# Side-chain swaps in a nanobody against a DUF427 protein

The target was a DUF427 domain-containing protein from Rhodospirillales.

Target sequence: MTDESHRAEISMAGEPYVAKVAGVTVARSDRAMVLEEVYGEKSYPPVIYFPREDVAAESLQPTDHHSHCPIKGDASYFTVKADGEALENAAWTYPQPLPQAAAVKGYVAFYPDKVIVERA

Starting nanobody, numbered sequentially along the chain: QVQLAESGGGLVQPGGSLRLSCSASGGWDLIARMGWYRQAPGKQRELVASIVEQPGIRTNYADSVKGRFTISRDNVEKRVYLEMNNLKPEDTAVYYCNALYLYTNYWGQGTQVTVSS

Here is the predicted structure of the unmutated complex.
Amino acid sequence: MTDESHRAEISMAGEPYVAKVAGVTVARSDRAMVLEEVYGEKSYPPVIYFPREDVAAESLQPTDHHSHCPIKGDASYFTVKADGEALENAAWTYPQPLPQAAAVKGYVAFYPDKVIVERA
Amino acid sequence: QVQLAESGGGLVQPGGSLRLSCSASGGWDLIARMGWYRQAPGKQRELVASIVEQPGIRTNYADSVKGRFTISRDNVEKRVYLEMNNLKPEDTAVYYCNALYLYTNYWGQGTQVTVSS
Repeated sequence: MTDESHRAEISMAGEPYVAKVAGVTVARSDRAMVLEEVYGEKSYPPVIYFPREDVAAESLQPTDHHSHCPIKGDASYFTVKADGEALENAAWTYPQPLPQAAAVKGYVAFYPDKVIVERA
Repeated sequence: QVQLAESGGGLVQPGGSLRLSCSASGGWDLIARMGWYRQAPGKQRELVASIVEQPGIRTNYADSVKGRFTISRDNVEKRVYLEMNNLKPEDTAVYYCNALYLYTNYWGQGTQVTVSS
């Protein structure tokens, strides 16, 4: 049962985005999606999702960490590796998303505390 | 736009404590990451601590401050804090509040922290 006040909207970012670790590009895409989420009157920061094929495959190492969102589904996580850095559980994906997140199935998003995501 | 204002800096003896505060006006709910950076004379600006709340709470600290400094976020007062304990002379720097808002970094003007006997 979903709460109607908890919603996610996904749209094309409309411009290129990059993700960097210590100055090294780990993702670059002209096809990134933006997920915007609200719960009641609370809005959440928009999240950029990269198509999996636009993320450097060698930079993602799957982990055993998982989480659940009632409207997006179950997330799987990755350690992000670049330039001798290993950022544990710094990326996530929804392999089998619930309907409101269907447009980002298998896309990859990054935690902003250690991975710099910016317009290219 | 987000505007950031720091407070709480000052002069303290080694082993002392300070609490830095940063207020944010505009866009609080859309700030993806808050953080504290510092810059000592002749050195590059470095990350001290950061906090992200979505999709879950994560904090990061520079190795040099782990166990001594704590970052926290108050969503009611719309502030971020840096609790600094067991201060050392090498912690002397200008401390800057930082917010990542709509994929753009915003900075405060900085507050001076001086640790000297």

Every structure and effect described here came from computer prediction, without experimental confirmation.

1. With Gln54Arg in the binder, predicted binding improved greatly. Gln54, in CDR2, had rested against the target's Tyr44. Arginine kept that contact and added a salt bridge to the target's Glu37, which presumably outweighed the cost of approaching its positively charged Lys72. The binder's Arg58 also gained packing against target residues Ala90 and Asp113. This mutant became the parent sequence.

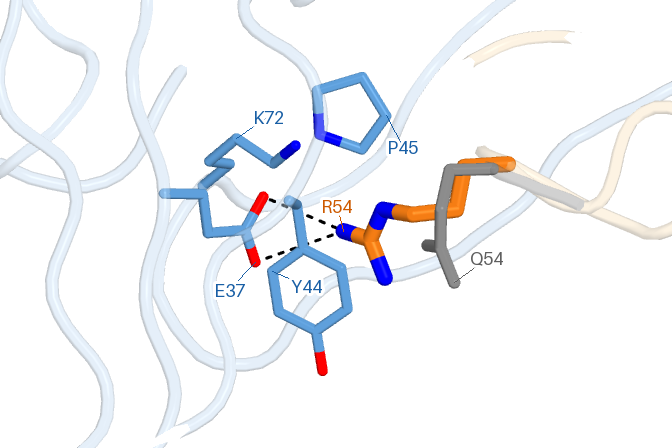
Gln54Arg, with the old side chain in gray, the new one in orange, and target residues Glu37, Tyr44, Pro45 and Lys72 in blue. Dashes in these pictures mark polar contacts in a single prediction; some don't hold up in repeat predictions, and the text doesn't count them.

2. The complex bearing Ala32Trp was predicted to be looser than that of the parent sequence. In CDR1, alanine had touched the target's Pro45, while tryptophan also reached its Val47, Trp92 and Pro112. However, binder Arg58 lost its new packing, and a backbone hydrogen bond to target Tyr111 shifted from binder Gly56 to Pro55. Accommodating the large ring may have disturbed CDR2, and alanine stayed.

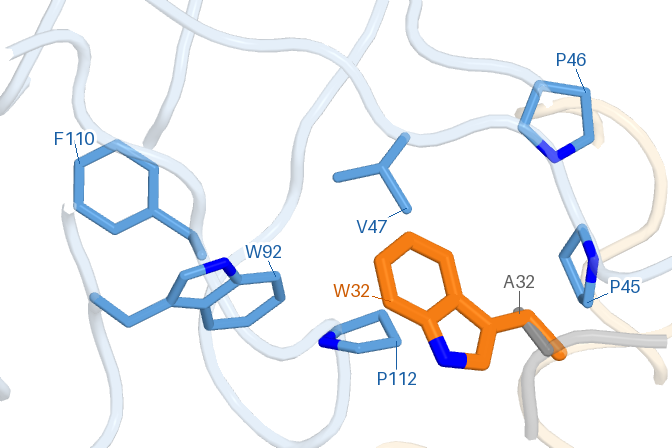
Ala32Trp among target residues including Pro45, Val47, Trp92 and Pro112.

3. Arg54Asn was computed to be highly detrimental to binding. Asparagine still lay against the target's Tyr44, but the salt bridge to Glu37 was gone. Like the original glutamine, it offered only a neutral amide, suggesting that charge and reach gave arginine its advantage.

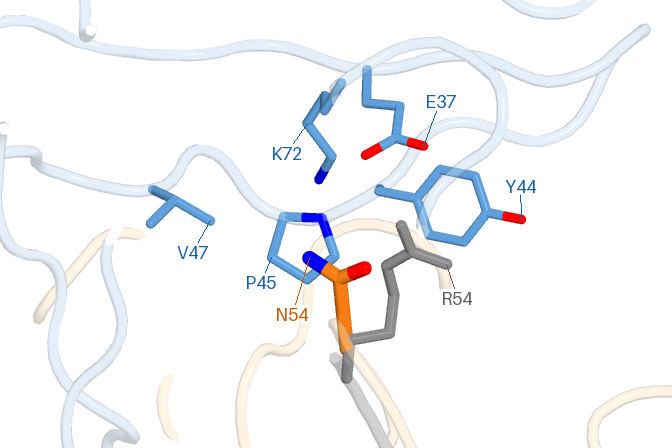
Arg54Asn near the target's Glu37, Tyr44 and Lys72.

4. For the Tyr103Lys mutant, the prediction was a severely impaired binder. This CDR3 tyrosine had hydrogen-bonded to the target backbone at Pro46 and Ile48 and packed against Ile48 and Val117. Lysine exchanged all that for contact with the target's Tyr17. A flexible, charged chain was probably a poor substitute for a ring that combined hydrophobic packing with hydrogen bonding.

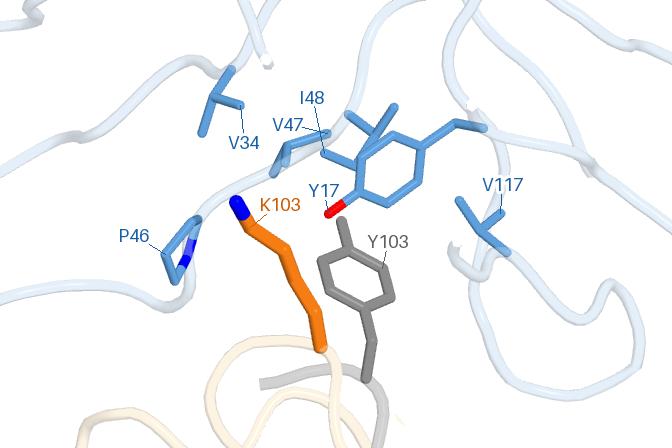
Tyr103Lys with the target's Tyr17, Pro46, Ile48 and Val117.

5. With Pro55Leu, modelled binding worsened. The CDR2 proline had nestled against the target's Trp92 and Tyr111, whereas leucine only grazed Tyr77 and Tyr111. Both neighbours in the binder suffered: Arg54 lost its packing on target Tyr44, and Gly56 its backbone hydrogen bond to target Tyr111. Proline's rigid ring may have held this stretch of loop in shape.

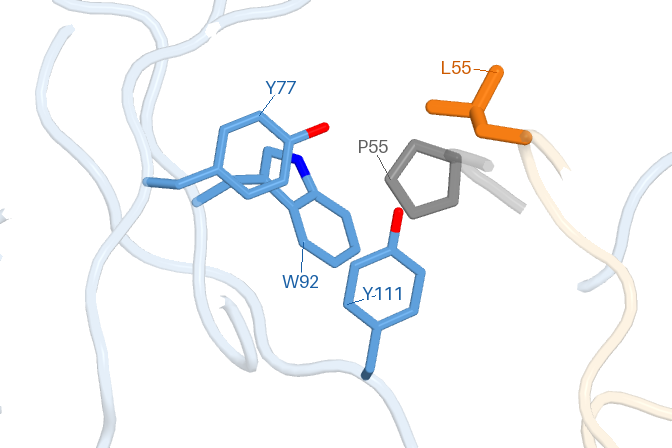
Pro55Leu beside the target's Tyr77, Trp92 and Tyr111.

6. The Ile31Thr complex was expected to be much looser than that of the parent sequence. Both side chains at this CDR1 position merely brushed the target's Pro45, so the contacts did not explain the result.

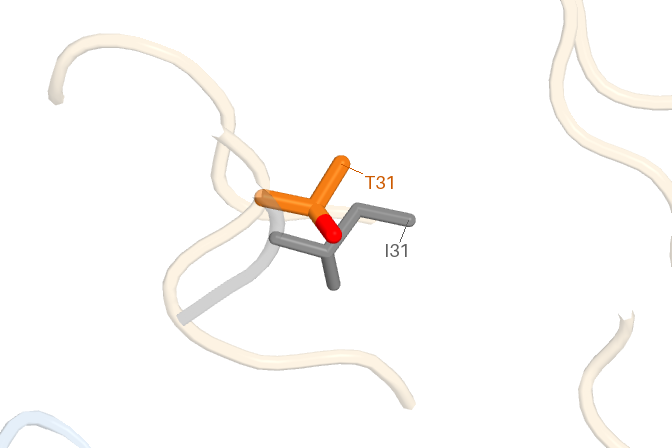
Ile31Thr, with no target residue close enough to be drawn.

7. Val52Ile was predicted to be strongly detrimental to binding. Valine, in CDR2, had fitted against the target's Tyr111, Pro112 and Asp113. The mutant could not be placed reliably, so its contacts were unknown. Isoleucine is just one carbon larger, which hinted at a site with little spare room.

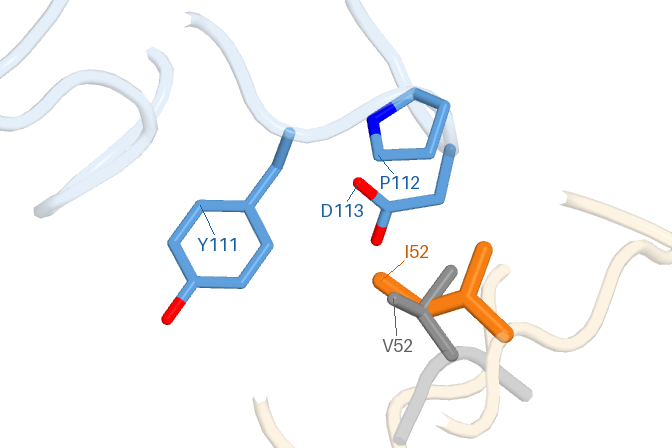
Val52Ile with target residues Tyr111, Pro112 and Asp113.

8. The computed verdict on Arg58Lys was a greatly impaired binder. This CDR2 arginine had hydrogen-bonded to the target backbone at Glu88 and Asn89, packed against Ala90, Tyr111 and Asp113, and formed a salt bridge with Asp113. Lysine retained only the salt bridge and the Tyr111 contact. Charge alone seemed insufficient, probably because arginine's branched guanidinium group can span more partners than lysine's single amine.

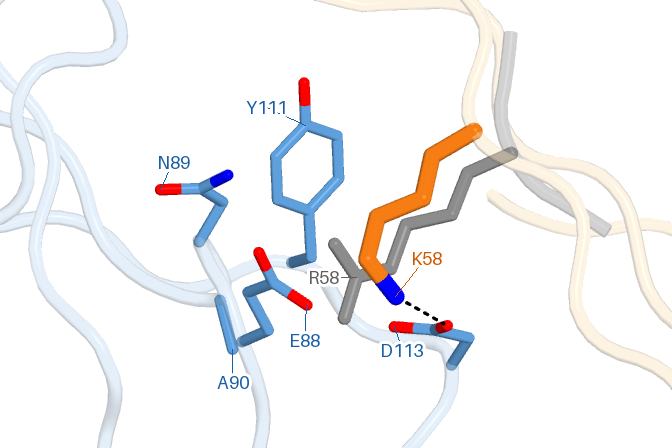
Arg58Lys among the target's Glu88, Asn89, Ala90, Tyr111 and Asp113.

9. With Arg58Ile, predicted binding fell sharply, and no trustworthy arrangement of the complex emerged. A short hydrocarbon side chain could supply neither arginine's hydrogen bonds to the target backbone nor its salt bridge to Asp113, a plausible reason for the loss.

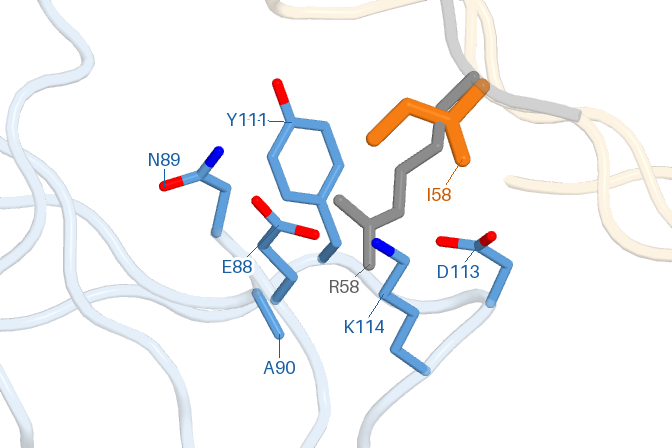
Arg58Ile with target residues including Glu88, Asn89, Tyr111 and Asp113.

10. The complex carrying Leu30Phe was modelled as looser than that of the parent sequence. Leucine, in CDR1, had lain along the target's Ser43 and Tyr44, and phenylalanine extended this to Pro45 and Pro46. The contacts gave no clear reason for the decline, but touching more of the loop evidently did not ensure a better fit.

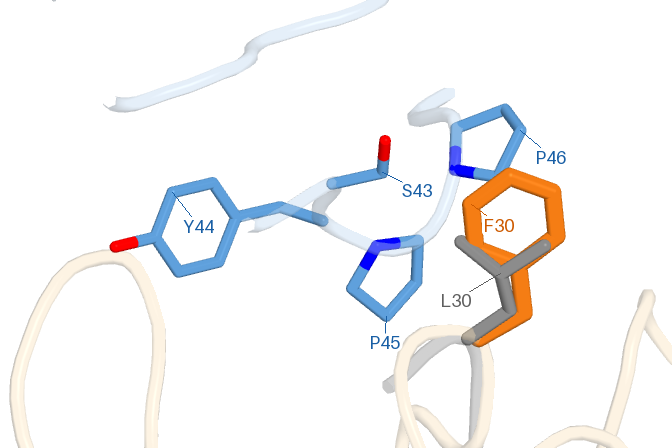
Leu30Phe alongside the target's Ser43, Tyr44, Pro45 and Pro46.

11. Leu30Ser was expected to be very harmful to binding, and the mutant's position on the target was uncertain. Small, polar serine probably could not replace leucine's packing against the target's Ser43 and Tyr44. Together with the phenylalanine result, this suggested a preference for a medium-sized hydrophobic side chain.

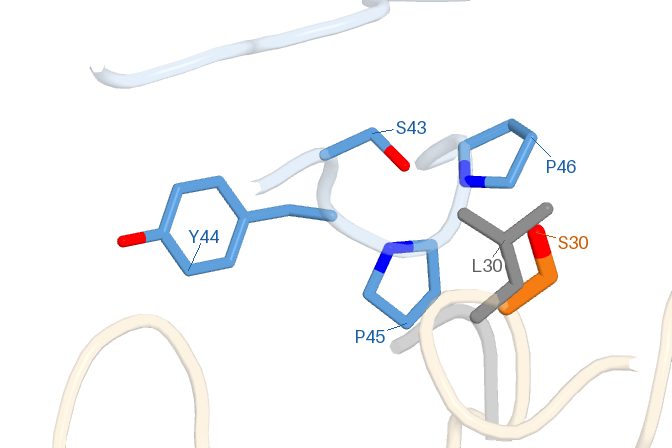
Leu30Ser with the target's Ser43, Tyr44, Pro45 and Pro46.

12. For Asp29Leu, the prediction was a far weaker binder. The CDR1 aspartate had formed a salt bridge with the target's Lys42, which leucine could not make. Losing that pairing may have been responsible, although the modelled complex was too uncertain to show new contacts. The parent sequence still carried Gln54Arg alone.

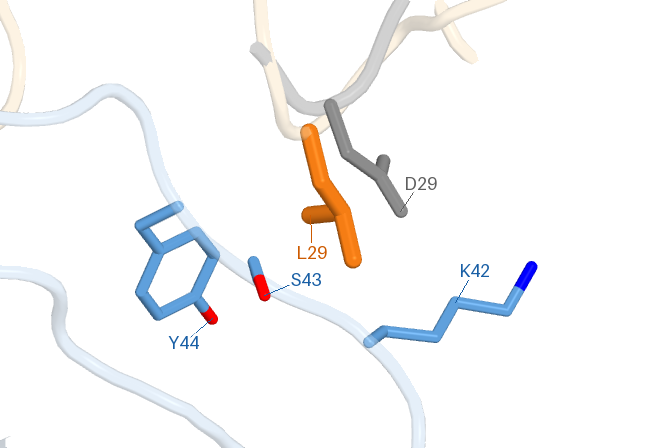
Asp29Leu with target residues Lys42, Ser43 and Tyr44.

13. With Leu102Trp, computed binding improved. In CDR3, leucine had contacted the target's Pro46. Tryptophan kept this, spread onto the target's strand residues Val34 and Glu36, and made a backbone hydrogen bond to its Arg119. Binder Tyr103 gained packing against target Tyr17 and Val47, while binder Arg58 lost contact with target Ala90. The broad indole ring appeared to cover surface that leucine could not reach, and the swap joined the parent sequence.

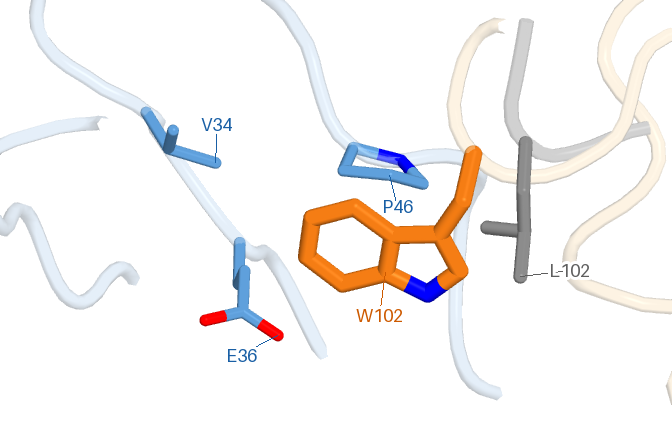
Leu102Trp beside the target's Val34, Glu36 and Pro46.

14. Ala32Trp, now made in the updated parent sequence, gave a complex predicted to be far looser. Alanine had again sat against the target's Pro45, but this time the tryptophan mutant had no dependable placement. Setbacks in both backgrounds suggested that this position had little tolerance for bulk.

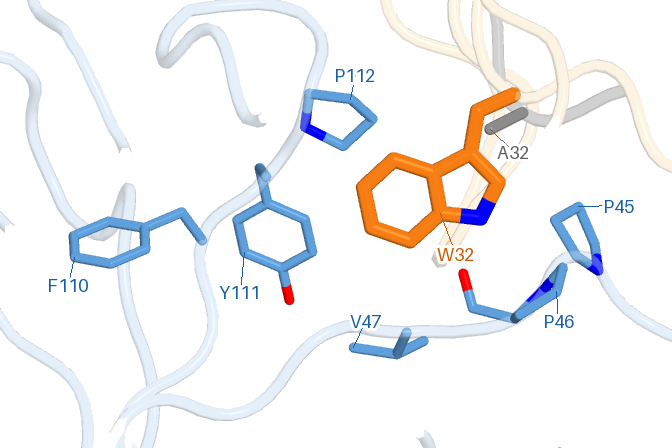
Ala32Trp with target residues including Pro45, Val47, Tyr111 and Pro112.

15. Gly56Glu was predicted to be highly beneficial for binding. In the parent sequence, this CDR2 glycine had only skimmed the target's Tyr111. Glutamate hydrogen-bonded to the target's His65 and made a backbone hydrogen bond to Tyr111. Elsewhere, binder Leu100 gained contact with target Pro112, while binder Asp29 and Arg58 lost packing against target Lys42 and Asp113, respectively, but kept their salt bridges. Giving the histidine a carboxylate partner probably contributed to the gain, and the swap was carried forward.

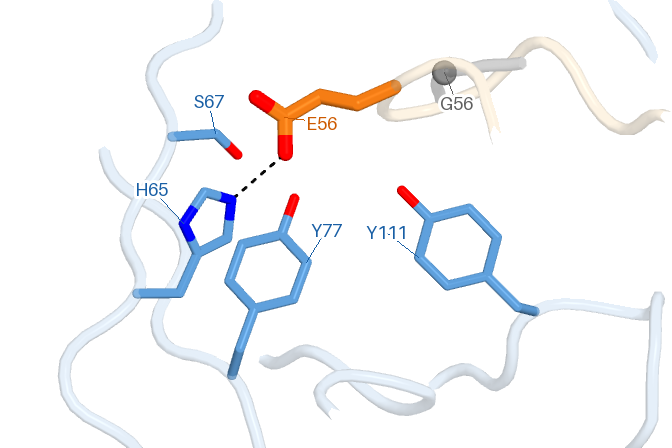
Gly56Glu near the target's His65, Ser67, Tyr77 and Tyr111.

16. The modelled verdict on Arg54Leu was an impaired binder. Leucine preserved packing against the target's Tyr44 and removed the like charge near its Lys72, but gave up the salt bridge to Glu37. As before, that attraction seemed to matter more than the nearby repulsion, and arginine stayed.

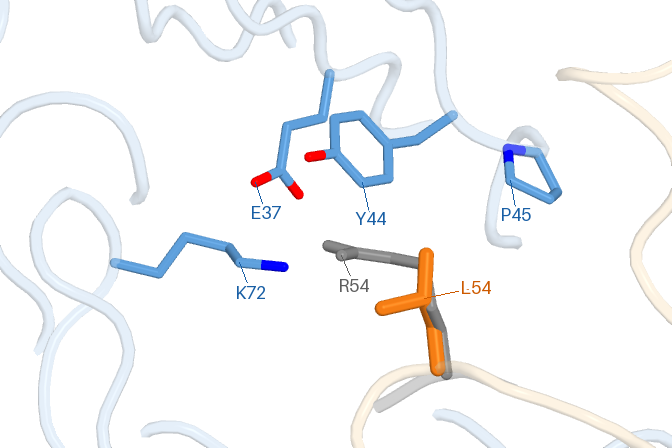
Arg54Leu near the target's Glu37, Tyr44, Pro45 and Lys72.

17. With Arg58Phe, predicted binding worsened greatly. Phenylalanine merely leaned on the target's Asp113, losing the salt bridge there, the packing against Tyr111 and the hydrogen bonds to the backbone of Glu88 and Asn89. An aromatic ring, like lysine and isoleucine before it, apparently could not reproduce arginine's network.

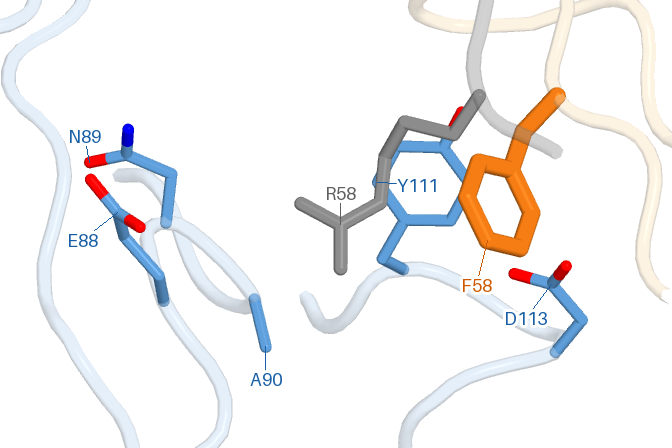
Arg58Phe among the target's Glu88, Asn89, Ala90, Tyr111 and Asp113.

The best design overall combined Gln54Arg, Gly56Glu and Leu102Trp, and was predicted to bind far better than the starting nanobody.

Final sequence: QVQLAESGGGLVQPGGSLRLSCSASGGWDLIARMGWYRQAPGKQRELVASIVERPEIRTNYADSVKGRFTISRDNVEKRVYLEMNNLKPEDTAVYYCNALYWYTNYWGQGTQVTVSS

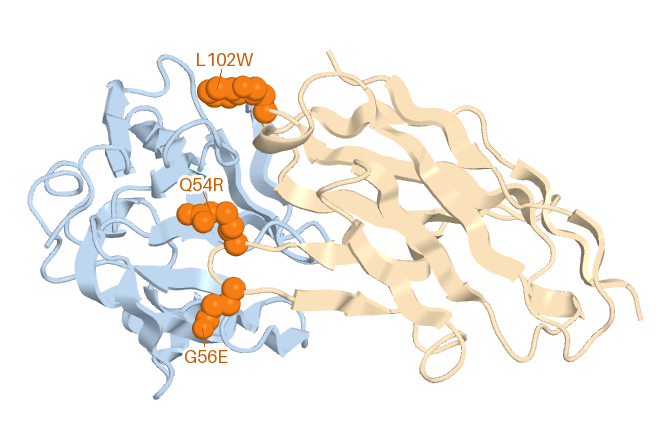
The whole final complex, with the target in pale blue, the binder in pale orange, and side chains that differ from the start as orange spheres.

For this target, the predictions favored a CDR2 with long, charged side chains matched to specific partners: binder Arg54 for target Glu37, binder Glu56 for target His65, and binder Arg58 for target Asp113 and the backbone at Glu88 and Asn89. Beside them, the binder's compact Val52 and Pro55 suited the surface around the target's Tyr111.

In CDR3, they favored large aromatics, with Trp102 covering the target's Val34, Glu36 and Pro46, and Tyr103 combining hydrophobic packing with hydrogen bonds to the target backbone. In CDR1, they favored acidic Asp29 opposite the target's Lys42, medium-sized hydrophobic Leu30, small Ala32 and, for reasons the contacts left open, Ile31.

The predictions argued against removing the binder's charges at positions 29 and 54, replacing Arg58 even with lysine, giving up Pro55 or Tyr103, and adding bulk at positions 30, 32 or 52. The larger side chains that paid off each brought a new salt bridge or hydrogen bond of their own, whereas extra packing alone did not improve predicted binding.